Client: My target is holo-[acyl-carrier-protein] synthase from Lachnospiraceae: MILGIGCDILEIARLEKLVKNNYTHRVFTEEERRQSEGKLSRLAGDFSVKEAVSKCFGTGVRSFSLLDIEVLRDSLGKPYVKLYGGAEKIFLEMGGKALHVSISNTGDLVMAYALMEGEGF

My starting antibody Fv, numbered sequentially along its heavy (HC) and light (LC) chains, is: VH: QVQLVQSGAEVKKPGSSVKVSCKASGGTSINPDISWVRQAPGQGLEWMGGILSPRSKANYAQKFQGRVTITADESTSTAYMELSSLRSEDTAVYYCARLTYVDLGGFLMDIWGQGTMVTVSS VL: DIQMTQSPSTLSASVGDRVTITCRASQSIDDFLAWYQQKPGKAPKLLIYKASILQSGVPSRFSGSGSGTEFTLTISSLQPDDFATYYCQQDFGDPYTFGGGTKVEIK

Modelled complex:
């Protein structure tokens, strides 16, 4: 069953100051930063996924780190997430079994969707 | 309600090290996202560094790079700050504070420990 | 590092006064500014974040304003509990930096 859905839309330029000041380590894992290859649009997509996943939980970000939601790409370039720490705990407590994500962007905007499946009840 | 409880006051000699603990309890906090701030007697606040997840590297203010090590233990919800090569000017109250995400890269220190006095004297 | 300059360093006031404290950043920090209250022997307490948003449980007589490089904390009608030292802090980038503090004393 579907346990949660979340979406997020983001102006890519809003992250520009974090990238320019090299302060992205508070939001992005080392692997996320490496995979971005310095592209602001890639980091914006990753950030938007983290926001969408957080909305699936319905609890906000205060109970876990944004670093607990790692956004990666498989060999076909499809986005997927790994959960750690507090984010993983919430996912399991809600009865989560799978978490699906998608990213779309155009020009200056990025949009992400997240859908959580599980047993529930 | 989340609370941060720090280890007790310490008196140290120059050249030694100190390790301060910060234990999170209450609420649903599992991983301590902790910042460390110090305050010398009669002085202002100075950010030393922090750790956002036990899985990630700590980050440090340049002034303390090489002397400070910040770590966390998920199983005990405890963060640690170790300061080495102590000098008399390191005499201060050392606070831990929870880093809380609020919006678009904004992080703030909303919950603080009670402080740990570290005195460095010969 | 982003320098935060706070003024005045000391301010004498009476209960009921309107108190204004100023904080200036050495570069634009948009609205990534927080205000803290600290009483002697106690840890700082968060009052305001994102320049103007009141932390839960903080009395409405506290308000913040500003963006870019200049920021203001205002206490509309000073109460006895408000005699303390106030710090601004930028959270725009590493390292986080604080203003030098403003001690609000009873006149």
């Amino acid at each position: 069953m579907i346990l949660g859905i979340g979406c997020d839309i983001l102006e890519i330029a809003r992250l520009e100051k974090l990238v320019k000041n090299n302060y992205t380590h508070r939001v992005f894992t080392e692997e996320e930063r490496r995979q971005s290859e310095g592209k602001l649009s890639r980091l914006a997509g990753d950030f938007s996924v983290k926001e969408a996943v957080s909305k699936c939980f319905g609890t906000g970000v205060r109970s876990f780190s944004l670093l607990d939601i790692e956004v990666l790409r498989d060999s076909l370039g499809k986005p997927y997430v790994k959960l750690y720490g507090g984010a993983e705990k919430i996912f399991l407590e809600m009865g989560g079994k799978a978490l699906h994500v998608s990213i779309s962007n155009t020009g200056d905007l990025v949009m992400a969707y997240a859908l959580m499946e599980g047993e529930g009840f | 309600q989340v609370q941060l409880v720090q280890s007790g006051a310490e008196v140290k000699k120059p050249g030694s090290s100190v390790k301060v603990s910060c234990k999170a309890s209450g609420g649903t906090s599992i991983n301590p996202d902790i910042s460390w701030v110090r305050q010398a007697p009669g002085q202002g606040l100075e950010w030393m560094g922090g750790i956002l997840s036990p899985r990630s590297k700590a980050n440090y203010a340049q002034k303390f790079q090489g002397r400070v090590t910040i770590t966390a233990d998920e199983s005990t919800s405890t963060a640690y700050m170790e300061l080495s090569s102590l000098r008399s000017e390191d005499t201060a109250v050392y606070y831990c504070a929870r880093l809380t995400y609020v919006d678009l890269g904004g992080f703030l220190m909303d919950i603080w420990g009670q402080g740990t006095m570290v005195t460095v004297s010969s | 590092d982003i320098q935060m300059t706070q003024s005045p360093s000391t301010l004498s006031a009476s209960v009921g006064d309107r108190v204004t404290i100023t904080c200036r950043a050495s570069q634009s920090i948009d609205d990534f500014l927080a205000w803290y209250q600290q009483k002697p022997g106690k840890a700082p307490k968060l009052l305001i974040y994102k320049a103007s948003i009141l932390q839960s449980g903080v009395p409405s007589r506290f308000s913040g304003s500003g963006s870019g490089t200049e920021f203001t904390l205002t206490i509309s009608s000073l109460q006895p509990d408000d005699f303390a030292t106030y710090y601004c802090q930028q959270d725009f980038g590493d390292p986080y930096t604080f203003g030098g503090g403003t001690k609000v004393e009873i006149k």

Consultant: Every structure and effect here comes from computer prediction, with nothing measured in a lab.

Client: What is your best estimate of whether HC p.Arg55Gln + HC p.Thr100Pro strengthens, weakens or preserves binding?

Consultant: It weakens it greatly, by this estimate. HC Arg55 hydrogen-bonds to the backbone of target Leu67 and lies against Tyr84, while HC Thr100 touches target Arg62. The candidate has no reliable pose, so shorter reach at 55 and a constrained backbone at 100 are only possible causes. The starting design remains our reference.

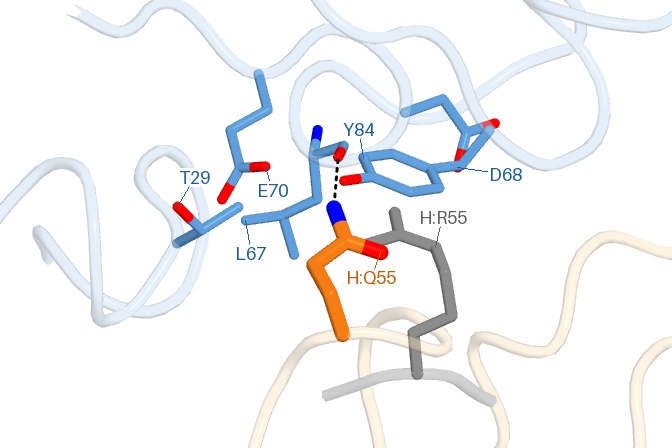
HC p.Arg55Gln near target Leu67 and Tyr84, with the old side chain gray, the new one orange and target residues blue. These views use one predicted model apiece and draw its polar contacts as dashes; the text counts only contacts that most of the models share.

Client: Could HC p.Asn31Lys + HC p.Ser53Arg + HC p.Asp110Thr cost the binder some grip?

Consultant: Yes, the predicted grip loosens sharply. HC Asn31 has no steady contact, but HC Ser53 rests on target Leu67 and HC Asp110 pairs with target Arg62. Arginine may crowd the serine's site, and threonine cannot form a salt bridge, though no dependable pose confirms either explanation.

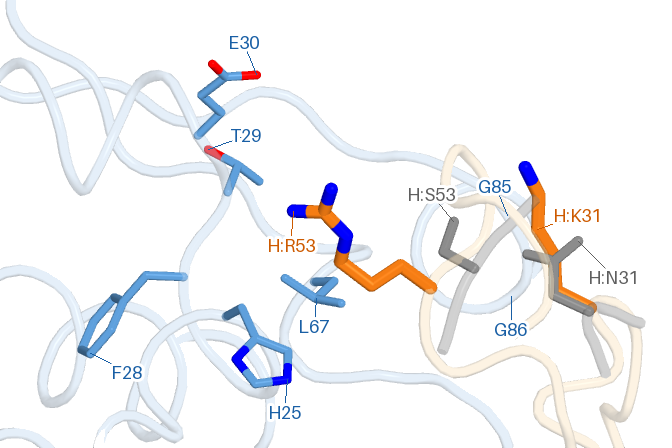
HC p.Ser53Arg and HC p.Asn31Lys near target His25, Leu67 and Gly86.

Client: Does HC p.Tyr101Phe + HC p.Gly106Pro + LC p.Phe92Leu give better affinity than the reference?

Consultant: Yes, far better predicted affinity, making this the new reference. In CDR-H3, Phe101 keeps target Phe47 and Leu66 and trades Val61 for Val27; shedding the hydroxyl plausibly suits that oily patch. HC Pro106 meets target Tyr23, where glycine had no steady contact, and may stiffen the loop. LC Leu92 still touches target Asn21.

Elsewhere, HC Phe107 gains a backbone hydrogen bond to target Tyr23, HC Asp33 settles against target Ser65, and LC Asp31 pairs with target Lys17. HC Leu52 leaves target Leu67, and HC Phe107 leaves target Val27. No single substitution can take the credit.

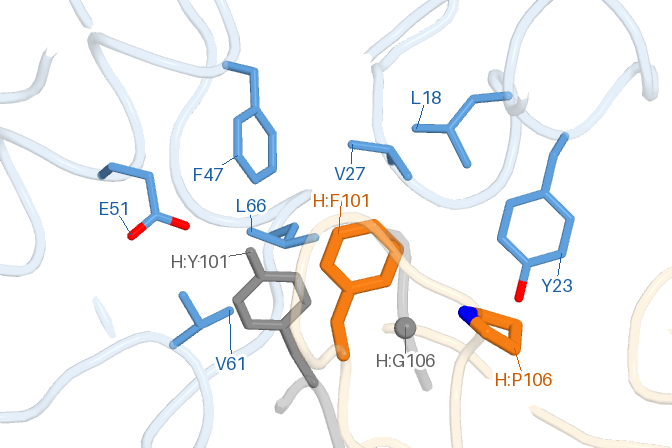
HC p.Tyr101Phe and HC p.Gly106Pro among target Tyr23, Val27, Phe47 and Leu66.

Client: Will HC p.Ser29Thr + HC p.Arg55Ser + LC p.Leu92Trp let the binder engage more strongly?

Consultant: No, less strongly in the prediction, so the reference stands. HC Ser55 loses arginine's contacts with target Leu67 and Tyr84, probably for lack of reach. HC Thr29 drops a faint touch on target Ser63, and LC Trp92 merely keeps target Asn21. HC Asp33 also lets go of target Ser65.

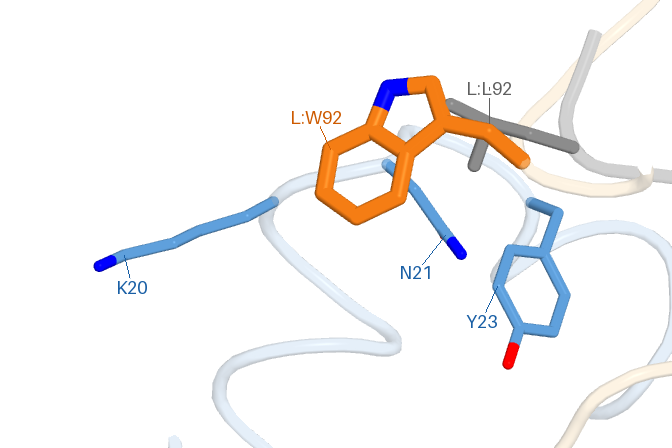
LC p.Leu92Trp beside target Lys20, Asn21 and Tyr23.

Client: Would you expect HC p.Asp33Gly + HC p.Ser53Gly + LC p.Asp30Asn to loosen the hold?

Consultant: Yes, I expect it to loosen greatly. Glycine has no side chain, so the hydrogen bonds from HC Asp33 to target Ser65 and HC Ser53 to target Asp68 vanish. LC Asn30 hydrogen-bonds to target Asn21 instead of lying against Lys17, and gives up a negative charge that probably suits this lysine-bearing helix.

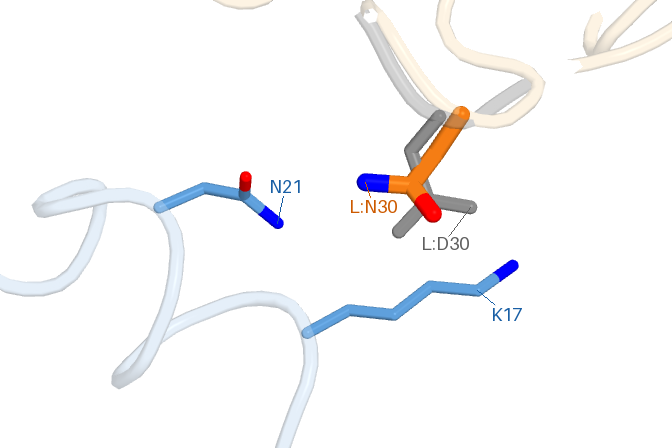
LC p.Asp30Asn beside target Lys17 and Asn21.

Client: Could you assess whether HC p.Asp33Glu + HC p.Phe101Tyr makes a better or a worse binder?

Consultant: A much worse binder, as modelled. HC Glu33 preserves the contacts with target Ser65, while HC Tyr101 keeps target Phe47 and Leu66 but loses Val27. That small change hardly explains so large a drop. The hydroxyl may be unwelcome among hydrophobic residues, or the longer acid may fit poorly.

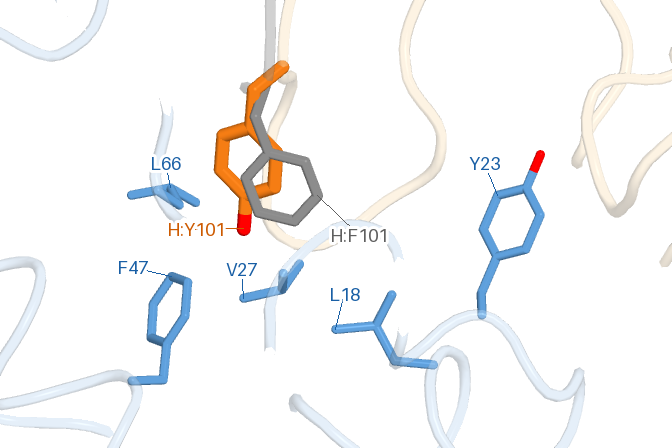
HC p.Phe101Tyr among target Val27, Phe47 and Leu66.

Client: By your estimate, does HC p.Ser53Thr + LC p.Asp30Gln + LC p.Gly93Leu strengthen, weaken or preserve binding?

Consultant: It weakens it severely, by this estimate. In the reference, HC Ser53 bonds to target Asp68, LC Asp30 touches target Lys17, and LC Gly93 grazes target Arg26. Every replacement is bulkier, so crowding is conceivable, but the candidate cannot be placed with confidence.

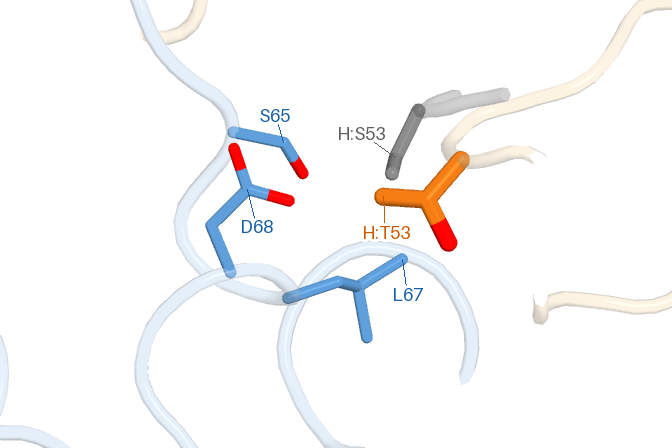
HC p.Ser53Thr near target Ser65, Leu67 and Asp68.

Client: Might HC p.Ile30Trp + HC p.Phe107Leu + LC p.Tyr96Asp cost some grip?

Consultant: Yes, the computed grip loosens. HC Leu107 keeps the backbone bond to target Tyr23 and the contact with Arg26, but no longer packs against Tyr23, suggesting the aromatic ring matters. LC Asp96 replaces tyrosine's hydrogen bond and packing with a salt bridge to target Arg26. HC Trp30 only brushes target Ser63 and Phe64, much as isoleucine brushed Ser63.

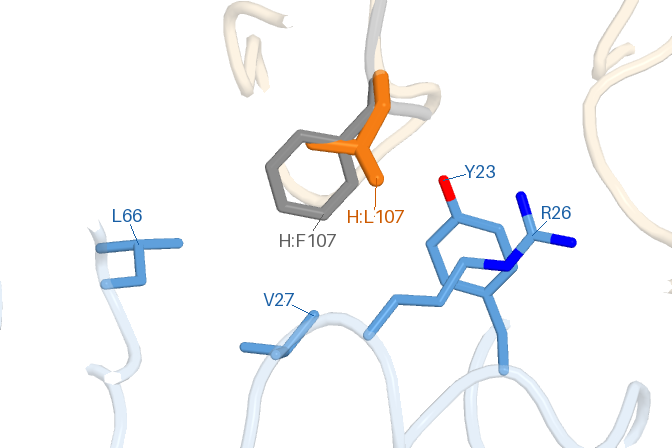
HC p.Phe107Leu beside target Tyr23, Arg26 and Val27.

Client: Does HC p.Phe101Tyr + LC p.Asp30Glu + LC p.Asp94Gly improve on the reference's affinity?

Consultant: No, predicted affinity is far poorer, and no trustworthy pose emerges. The substitutions return a hydroxyl to the hydrophobic patch, lengthen the acid beside target Lys17 and remove an acid that skims target Arg26. Both candidates restoring HC Tyr101 fare badly, which points toward phenylalanine, although neither isolates it.

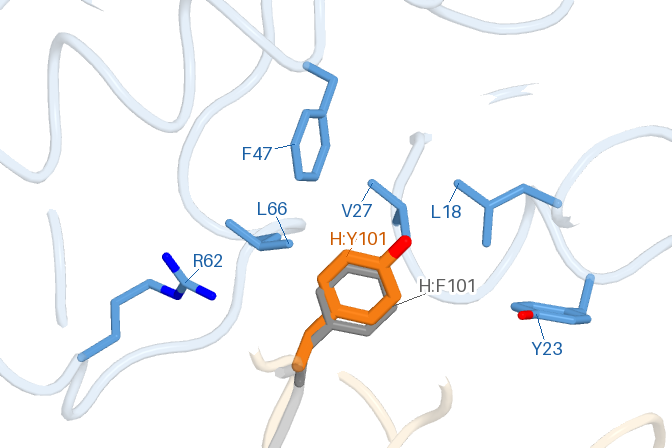
HC p.Phe101Tyr near target Tyr23, Val27, Phe47 and Leu66.

Client: Will HC p.Thr100Glu + HC p.Leu104Glu + LC p.Tyr96Gln make the binder engage more strongly?

Consultant: No, far less strongly, as modelled. HC Glu100 gains a salt bridge to target Arg62, where threonine now has no steady contact. However, HC Glu104 keeps only target Arg14 and loses Phe47, probably because a charge suits that ring less than leucine does. LC Gln96 lacks tyrosine's bond to target Arg26. The salt bridges from HC Asp103 to target Arg14 and LC Asp31 to target Lys17 also disappear.

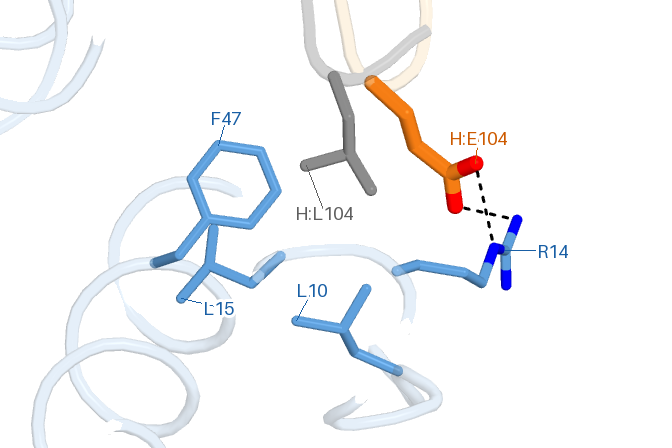
HC p.Leu104Glu near target Leu10, Arg14, Leu15 and Phe47.

Client: Would you expect HC p.Ser56Ile + LC p.Asp30Gln to loosen the hold?

Consultant: Yes, the predicted hold is much looser. HC Ser56 only grazes target Leu67, so suspicion falls on neutralizing LC Asp30 beside target Lys17. With the candidate's placement uncertain, I cannot rule out crowding by isoleucine.

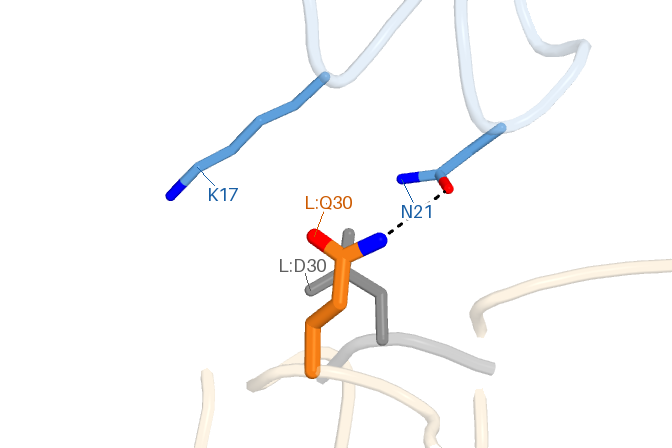
LC p.Asp30Gln near target Lys17 and Asn21.

Client: Does HC p.Ile30Asn + LC p.Asp94Ser make it a better or a worse binder?

Consultant: A far worse one, by prediction, with no convincing pose. HC Ile30 and LC Asp94 make only glancing contact with target Ser63 and Arg26 respectively, so the contacts do not explain this. Losing negative charge near that arginine might contribute.

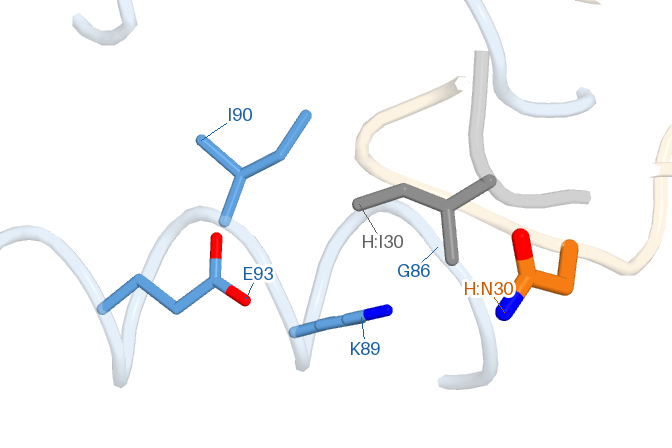
HC p.Ile30Asn near target Gly86, Lys89 and Ile90.

Client: Would you estimate that HC p.Phe107His + LC p.Asp30Glu strengthens, weakens or preserves binding?

Consultant: It weakens it greatly, by this estimate. HC Phe107 nestles against target Tyr23 and Arg26, and histidine's smaller, more polar ring may fill that space poorly. LC Glu30 retains the charge that faces target Lys17 but changes its reach. No reliable pose separates these possibilities.

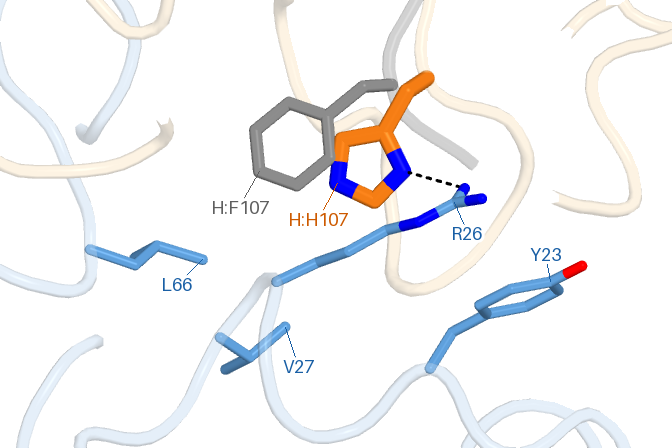
HC p.Phe107His beside target Tyr23, Arg26 and Val27.

Client: Could HC p.Ile30Leu + LC p.Asp31Glu cost the binder grip?

Consultant: Yes, the modelled grip loosens sharply. HC Leu30 loses a marginal touch on target Ser63, and LC Glu31 keeps the salt bridge to target Lys17. Yet LC Asp30 leaves that lysine, and HC Phe107 loses target Tyr23, which bonds instead to the backbones of LC Asp91 and Leu92. Even conservative substitutions can apparently reseat the binder.

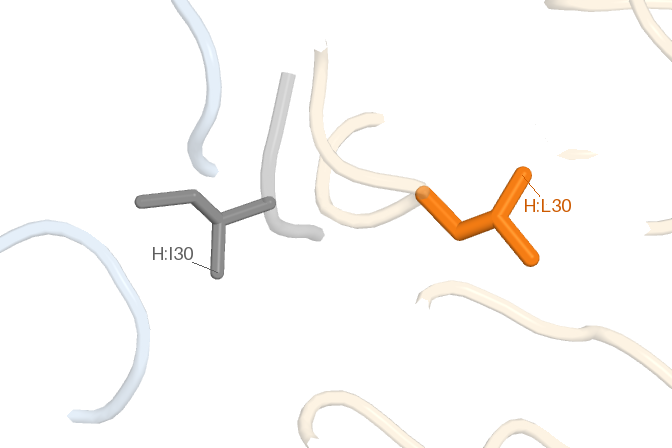
HC p.Ile30Leu, with the old binder laid onto the new pose and no target residue close enough to draw.

Client: Does HC p.Asn31Ser + LC p.Tyr96Arg give better affinity than the reference?

Consultant: Yes, better predicted affinity, so this becomes the reference. HC Ser31 gives up asparagine's hydrogen bond to target Asp68 and, with HC Pro32, lies against target Phe64; the smaller side chain may let CDR-H1 settle there. LC Asp30 gains a salt bridge to target Lys20, and LC Asp91 a hydrogen bond to target Tyr23.

LC Arg96, however, swaps tyrosine's bond and packing for a like charge near target Arg26. Its own contacts do not explain the gain, and it may simply be tolerated.

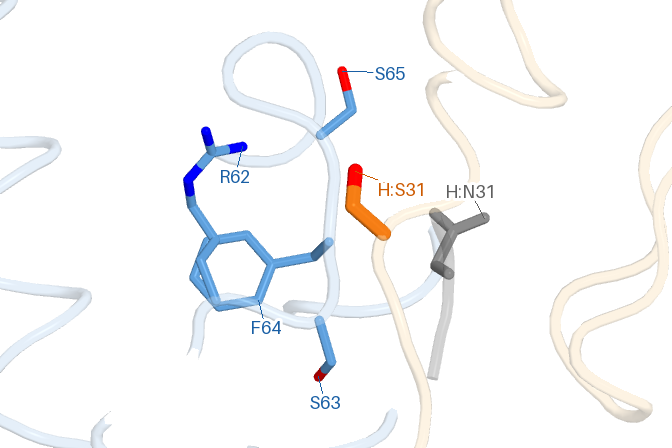
HC p.Asn31Ser near target Ser63, Phe64 and Ser65, with the old binder laid onto the new pose.

Client: Will HC p.Ser29Met + HC p.Asp103Leu + LC p.Asp30Trp let it engage more strongly?

Consultant: No, far less strongly in the prediction, and the pose becomes uncertain. HC Ser29 only skims target Ser63, but HC Asp103 pairs with target Arg14, and LC Asp30 engages target Lys17, Lys20 and Asn21. Hydrophobic replacements cannot form those salt bridges, which plausibly accounts for the loss.

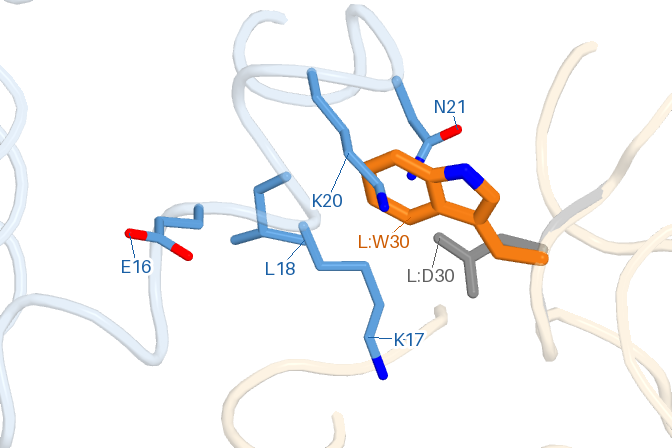
LC p.Asp30Trp near target Lys17, Lys20 and Asn21, with the variant laid onto the earlier design's pose.

Client: Which design comes out best?

Consultant: The one carrying HC p.Asn31Ser + HC p.Tyr101Phe + HC p.Gly106Pro + LC p.Phe92Leu + LC p.Tyr96Arg. It is predicted to bind far better than the start, with moderate confidence in its interface: VH: QVQLVQSGAEVKKPGSSVKVSCKASGGTSISPDISWVRQAPGQGLEWMGGILSPRSKANYAQKFQGRVTITADESTSTAYMELSSLRSEDTAVYYCARLTFVDLGPFLMDIWGQGTMVTVSS VL: DIQMTQSPSTLSASVGDRVTITCRASQSIDDFLAWYQQKPGKAPKLLIYKASILQSGVPSRFSGSGSGTEFTLTISSLQPDDFATYYCQQDLGDPRTFGGGTKVEIK

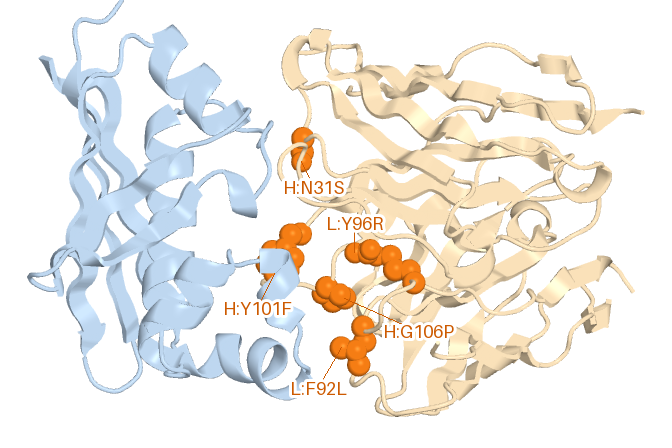
The whole final complex, with the target pale blue, the binder pale orange and side chains differing from the start as orange spheres.

Client: What does this target want from a binder?

Consultant: The predictions favor a hydrophobic CDR-H3: Phe101 against target Val27, Phe47 and Leu66, Leu104 against Leu15 and Phe47, and Pro106 and Phe107 against Tyr23. Around it, they favor short acids facing the target's basic residues: HC Asp103 for Arg14, LC Asp30 and Asp31 for Lys20 and Lys17, and LC Asp91 and Asp94 for Arg26.

Along target Phe64 to Asp68, they favor compact polar residues at HC Ser31, Asp33 and Ser53, with the long HC Arg55 reaching the Leu67 backbone. They disfavor polar groups in the hydrophobic core, shortening HC Arg55, lengthening or neutralizing the aspartates, and trading packing for a new salt bridge. Because every candidate combines substitutions, each single-position preference remains an inference.